# Nanobody mutations against a RelE/ParE family toxin

The target is a type II toxin-antitoxin system RelE/ParE family toxin from Verrucomicrobiota.

Target sequence: MKIRVELDPQVREFVRALAPEPRKRLREGLRGLEQERGDLKQLEAELAGYVRLRVGGYRVITRFYAEHGHRVARCVFAEKRAVVYELFSEILHGPPGAE

Starting nanobody (VHH), numbered sequentially along the chain: QVQLQESGGGLVQAGGSLRLSCAASGGLFRYLDLAWFRQAPGKAREFAAGIPAFGGSTDYEDSVKGRFTISRDNAKNTMYLQMNSLKPEDTAVYYCAAKLLLQPRSPDLESGYSYWGKGTQVTVSS

Modelled complex:
């Protein structure tokens, strides 16, 4: 299976800013996406169509799709578990109660 | 909803300088791609400068390159435009604009921006 992993700029900067040990673990998790490996879960409701990769206390929001005969895992957002879903939902749809 | 407010406009003689500010409300500022657009009398609104949230470099319209500097301060939820060596043709209403991280990444495409300030007038006299 050939999956190209692409990291959006926010994800690259998030990983780069981590301390060495969590950075190494997150990079290993991201490498696993090349074979669709890792703690993956399809998201639902307002985040339907995205998959999250879990690595310890971190989550990476990802889209899988096909492009010109290749499968792509585009990692679009990364944060700590405690805030990742709320922030990503606001980024996609605006703050709760937005008009 | 992100709300944007410009300040710092005014009347200045050619060759002078101004610094515009754009203050944003809300907790999403660090995730916004930001830009300044300007609209001269009788003309369409056009891109002047842009600064991405992550990973990219600033971008400028050719006519302001080298004279204008865009910057951001995520701790203060504020974007800036330092305008030096001002010319009468820089006279315009200047608008700050923002788009969310996942919107189209063309910094000069007006339709890609979802949030707009009300504008601040800059007038450069001869």

All structures and binding effects described here are computed predictions rather than measurements.

## Candidate 1

Problem: The template, meaning the best design so far, is initially the starting nanobody. It has no reliable pose on the target, so F54 in its CDR2 has no known contacts. Describe the change in predicted affinity resulting from F54L.

Solution: Predicted affinity falls. The pose stays uncertain, so no contact explains the cost of trading the aromatic ring for leucine. F54 is kept.

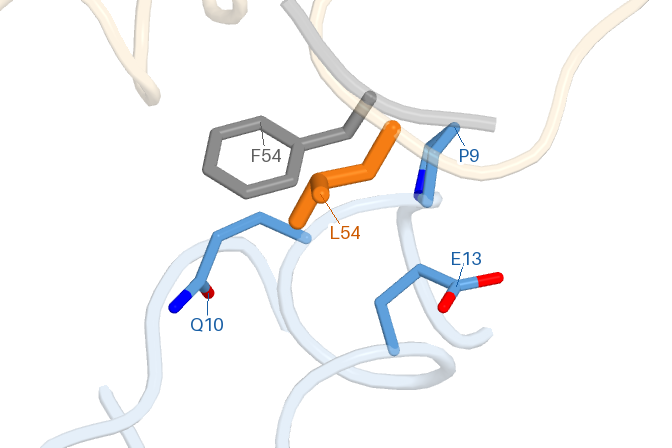
F54L near target P9, Q10 and E13, with the old side chain gray, the new one orange and target residues blue. The close-ups each come from a single predicted structure, whose polar contacts are dashed; the discussion ignores those that don't recur across predictions.

## Candidate 2

Problem: Binder Y31, in CDR1, likewise has no dependable contacts. Would Y31W be predicted to help or hurt the interaction with the target?

Solution: Hurt. The larger ring brings no reliable pose, leaving the cause unclear. Y31 stays.

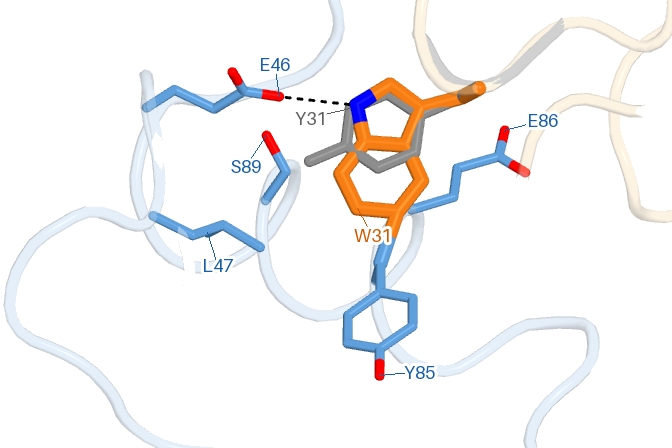
Y31W with target E46, L47, Y85, E86 and S89, the old binder superimposed on the new pose.

## Candidate 3

Problem: Binder R30, also in CDR1, has no assignable partner. Does R30K make this nanobody a weaker predicted binder?

Solution: No, predicted binding is about the same. K30 forms a salt bridge with target E79, but this brings no clear gain. Both side chains are long and positive, so they may serve equally well. The template is unchanged.

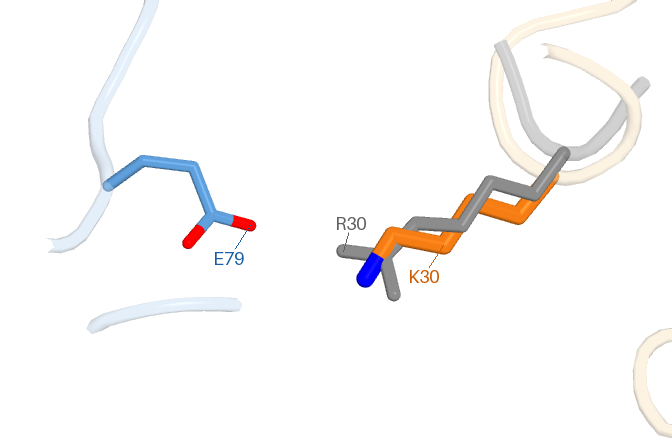
R30K beside target E79.

## Candidate 4

Problem: Binder L100 lies in CDR3, its contacts unresolved. True or false: relative to the template, L100S is predicted to favor binding.

Solution: True, and by a wide margin. The model now has a credible pose, in which S100 just grazes target I91. So light a contact hardly explains the gain; more likely, removing leucine's bulk lets CDR3 settle against the target. L100S enters the template.

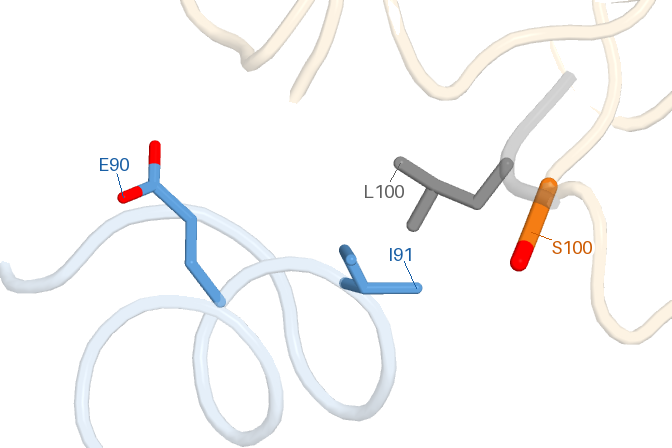
L100S with target E90 and I91.

## Candidate 5

Problem: Binder D108, further along CDR3, makes no lasting contact with the target. Is D108T expected to increase affinity?

Solution: Yes, an increase is expected. T108 makes no lasting contact either, so the effect is presumably indirect, perhaps through loop shape or the removal of a negative charge. D108T is carried forward.

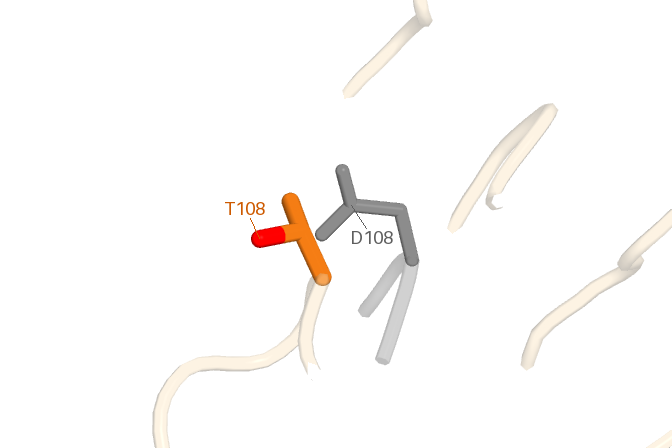
D108T, with no target residue near enough to draw.

## Candidate 6

Problem: Binder S100 only brushes target I91. Describe the change in predicted affinity resulting from S100Y.

Solution: Predicted affinity falls. Y100 does pack against I91, but the pose shifts and binder L102 loses its packing with target L92. A large residue here seems to gain its own contact at a neighbor's expense. S100 is retained.

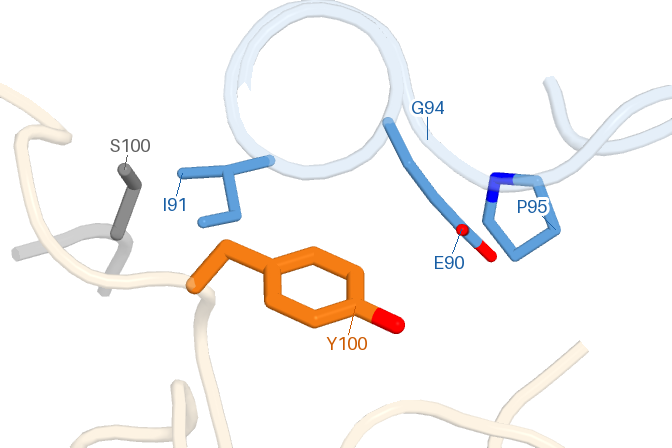
S100Y with target E90, I91, G94 and P95.

## Candidate 7

Problem: Binder G55, in CDR2, hydrogen-bonds through its backbone to target E13. Would G55D be predicted to help or hurt the interaction?

Solution: Neither, really. The hydrogen bond gives way to glancing contacts with target P9, R12 and E13. These may offset its loss, or the bond may contribute little. The template keeps G55.

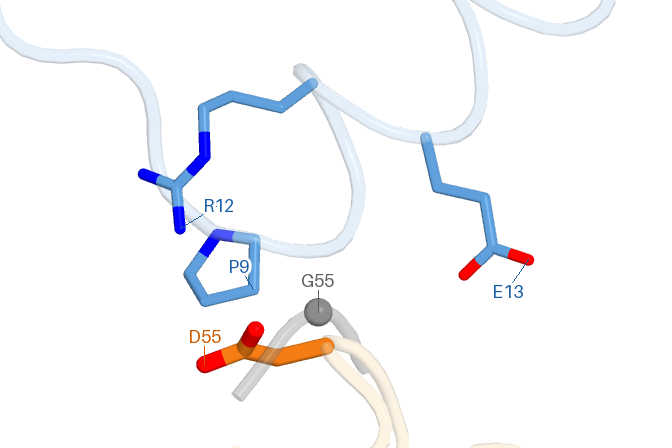
G55D with target P9, R12 and E13.

## Candidate 8

Problem: Binder L102, in CDR3, packs against target V76, F88, I91 and L92. Does L102N make the nanobody a weaker predicted binder?

Solution: Yes, much weaker, and the model no longer finds a reliable pose. Those target residues form a hydrophobic patch between a strand and a helix. Asparagine is close to leucine in size, but its polar amide is probably costly to bury there. L102 stays.

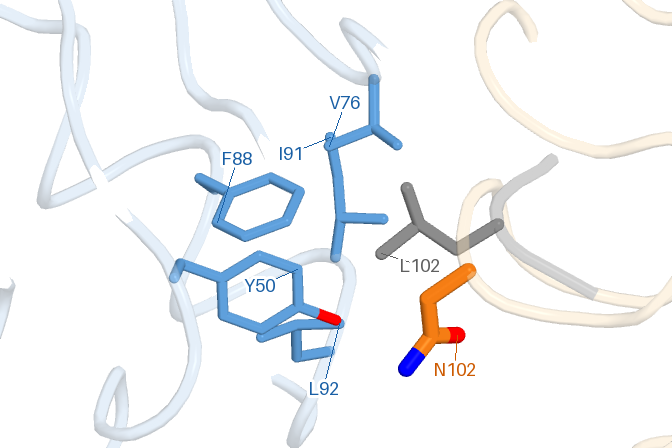
L102N with target Y50, V76, F88, I91 and L92.

## Candidate 9

Problem: Binder L28, in CDR1, rests against target E90. True or false: relative to the template, L28Y is predicted to favor binding.

Solution: False; it is predicted to disfavor binding. Y28 packs against target L87 instead of E90. The long, rigid ring may fit this face of the helix less well than a compact aliphatic group. The mutation is dropped.

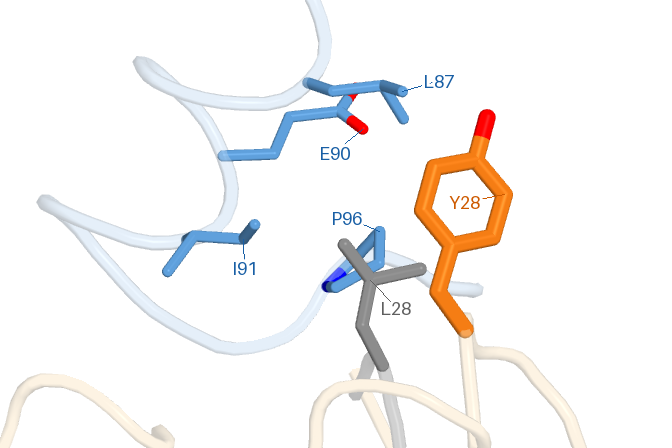
L28Y with target L87, E90, I91 and P96.

## Candidate 10

Problem: In the current template, binder Y31 packs against target F77 and I91. Is Y31M expected to increase affinity?

Solution: No; a large decrease is expected, and the pose becomes uncertain. Methionine is hydrophobic too, but its flexible chain probably cannot replace a flat ring against these residues. Since tryptophan also did worse in the starting design, tyrosine's particular size and shape seem to matter. Y31 remains.

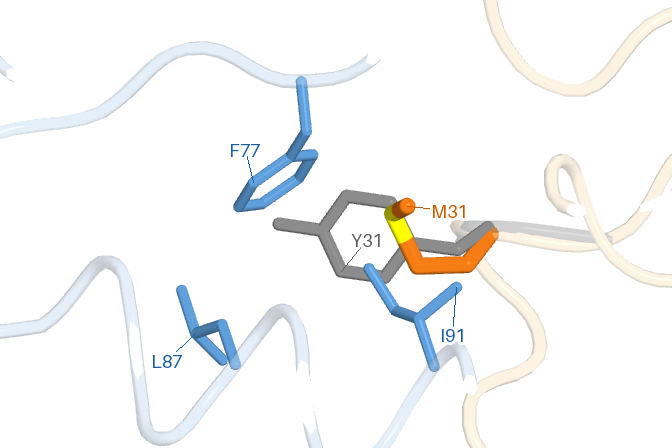
Y31M with target F77, L87 and I91, the variant superimposed on the earlier design's pose.

## Candidate 11

Problem: Binder L101, in CDR3, makes only faint contact with target V76. Describe the change in predicted affinity resulting from L101M.

Solution: Predicted affinity rises. M101 packs against target Q10 and F77. Its longer, unbranched chain apparently reaches surface that leucine cannot, and its sulfur suits an aromatic neighbor. L101M joins the template.

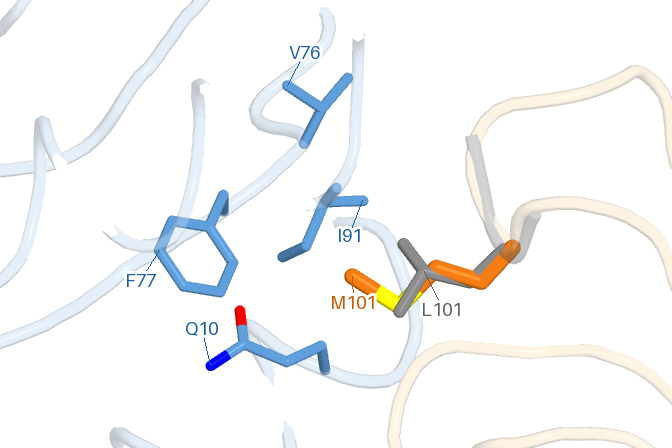
L101M with target Q10, V76, F77 and I91.

## Candidate 12

Problem: Binder L102 still sits against target V76, F88, I91 and L92. Would L102R be predicted to help or hurt the interaction?

Solution: Hurt, and badly. R102 forms a salt bridge with target D8 and still packs against V76 and I91, but it loses F88 and L92 and comes close to the target's positive R74. The new ion pair probably cannot repay the lost packing and the repulsion. L102 is kept.

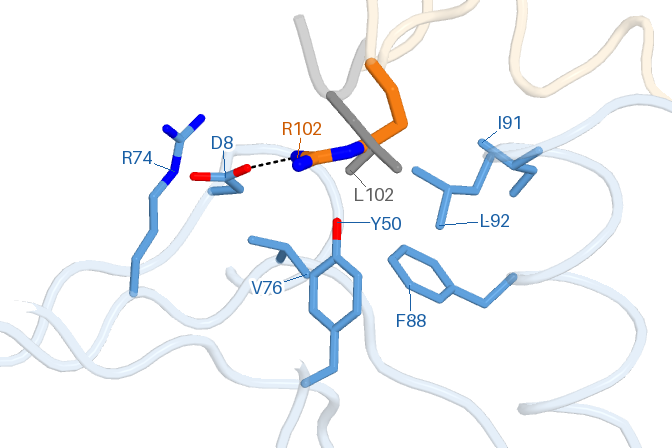
L102R with target D8, Y50, R74, V76, F88, I91 and L92.

## Candidate 13

Problem: Binder L28 now contacts target L87 and E90. Does L28I make the nanobody a weaker predicted binder?

Solution: No, a stronger one. I28 packs against target E90, I91 and P95, and binder Q1 gains a backbone-to-backbone hydrogen bond with P95. Branching nearer the backbone may suit the end of the helix and help the following target loop lie against the nanobody's N-terminus. L28I is adopted.

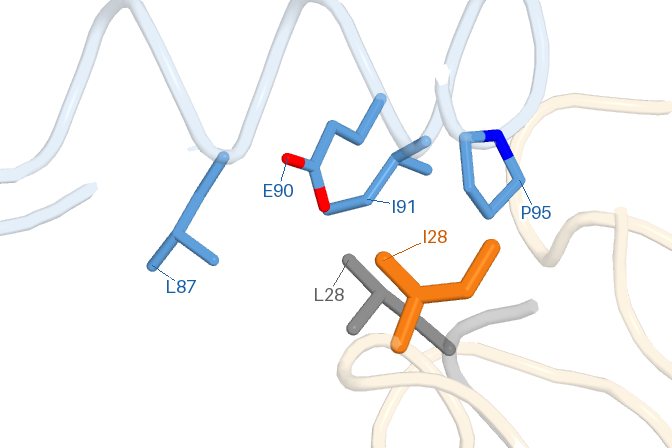
L28I with target L87, E90, I91 and P95.

## Candidate 14

Problem: Binder R30 has no persistent contact with the target in this template. True or false: relative to the template, R30A is predicted to favor binding.

Solution: False; it is predicted to disfavor binding strongly. A30 has no persistent contact either, but the interface frays elsewhere. Binder Q1 loses its hydrogen bond to target P95, binder V2 its packing on P95, and binder I28 its packing on target I91. As lysine was tolerated earlier, a long, positive side chain may help position CDR1 or attract nearby acidic target residues. R30 stays.

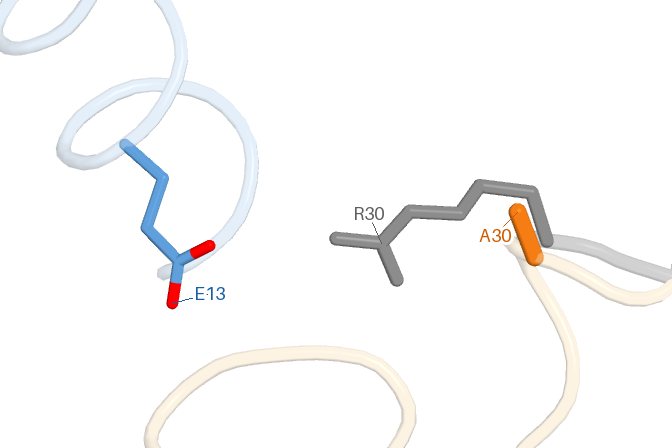
R30A near target E13.

## Candidate 15

Problem: Binder G55 now lightly touches target P9 and E13. Is G55Y expected to increase affinity?

Solution: No; a decrease is expected. Y55 makes the same marginal contacts, so they do not explain the drop. Given that aspartate was tolerated, the ring's bulk is a likelier cause than the loss of glycine's flexibility. The template is unchanged.

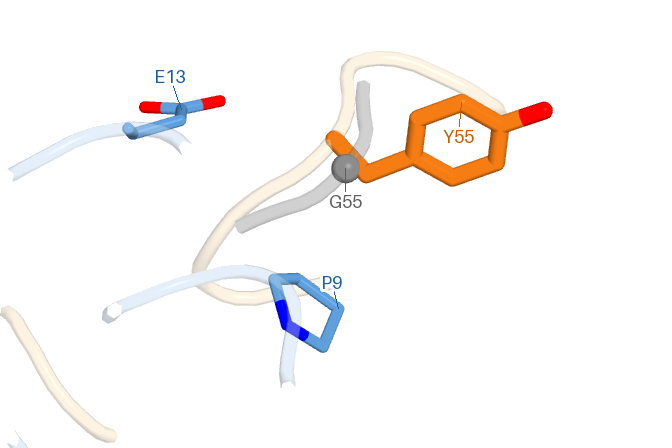
G55Y with target P9 and E13.

## Candidate 16

Problem: Binder M101 packs against target Q10, F77 and I91. Describe the change in predicted affinity resulting from M101L, which restores the original residue in the current template.

Solution: Predicted affinity falls sharply. L101 only skims target V76 and I91. Binder V2 loses its packing on target P95, and binder I28 its packing on I91, although binder R30 gains a salt bridge with target E79. Methionine's reach appears to steady the wider interface in a way that the salt bridge cannot replace. M101 is retained.

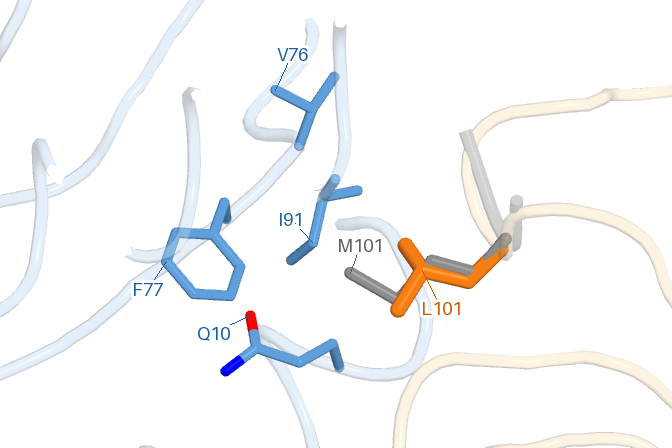
M101L with target Q10, V76, F77 and I91.

## Candidate 17

Problem: Binder S100 now hydrogen-bonds to the backbone of target I91. Would S100G be predicted to help or hurt the interaction?

Solution: Hurt. G100 loses the bond and barely reaches I91. Binder I28 picks up target L87, while binder Y31 packs against target Q10 and hydrogen-bonds to E79. However, binder Q1, V2 and I28 all lose their hold on target P95. Smallness alone seems insufficient: serine probably succeeds by fitting a tight space while also supplying a hydroxyl. S100 stays.

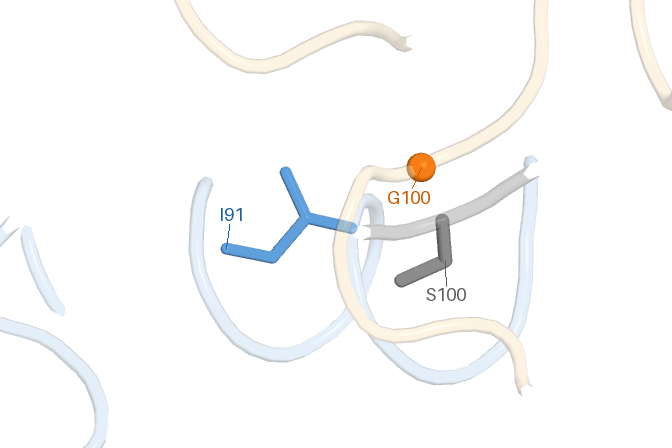
S100G beside target I91.

## The best design and what the target wants

The best design is candidate 13, which carries L28I, L100S, L101M and D108T. It is predicted to bind far better than the starting nanobody, and its interface is modelled with confidence.

Final sequence: QVQLQESGGGLVQAGGSLRLSCAASGGIFRYLDLAWFRQAPGKAREFAAGIPAFGGSTDYEDSVKGRFTISRDNAKNTMYLQMNSLKPEDTAVYYCAAKSMLQPRSPTLESGYSYWGKGTQVTVSS

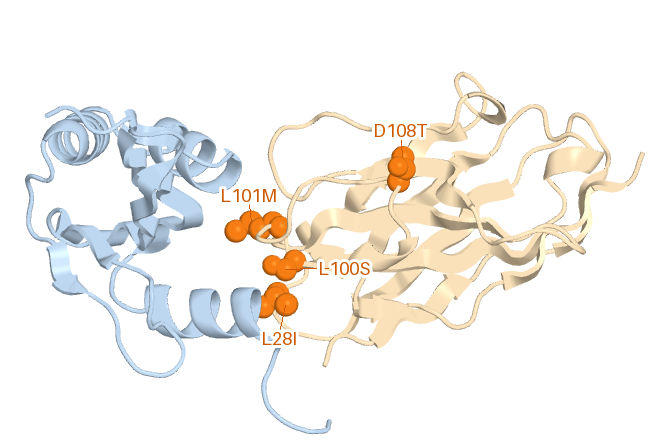
The final complex, with the target pale blue, the binder pale orange and side chains that differ from the start as orange spheres.

The predictions favor a binder that covers the hydrophobic surface around target I91. Binder position 102 needs a nonpolar side chain such as leucine against target V76, F88, I91 and L92. Position 101 favors methionine's reach toward target Q10, F77 and I91, and position 31 favors tyrosine against target F77, L87 and I91. Position 100 does best with serine, which bonds to the backbone of I91 without crowding its neighbors.

At the edges, the models favor isoleucine at binder position 28, against target E90, I91 and P95, with binder Q1 and V2 also holding P95. Binder F54 covers target P9, Q10 and E13, though its only replacement was tried before the pose was reliable. Even without steady contacts, position 30 favors a long, positive residue, and position 108 favors threonine over aspartate.

The predictions argue against polar or charged residues at binder position 102, bulky rings at 28, 55 or 100, and trimming position 30 to alanine or 100 to glycine. They also warn against giving up hydrophobic packing for a salt bridge, since none of the salt bridges formed here comes with better predicted binding.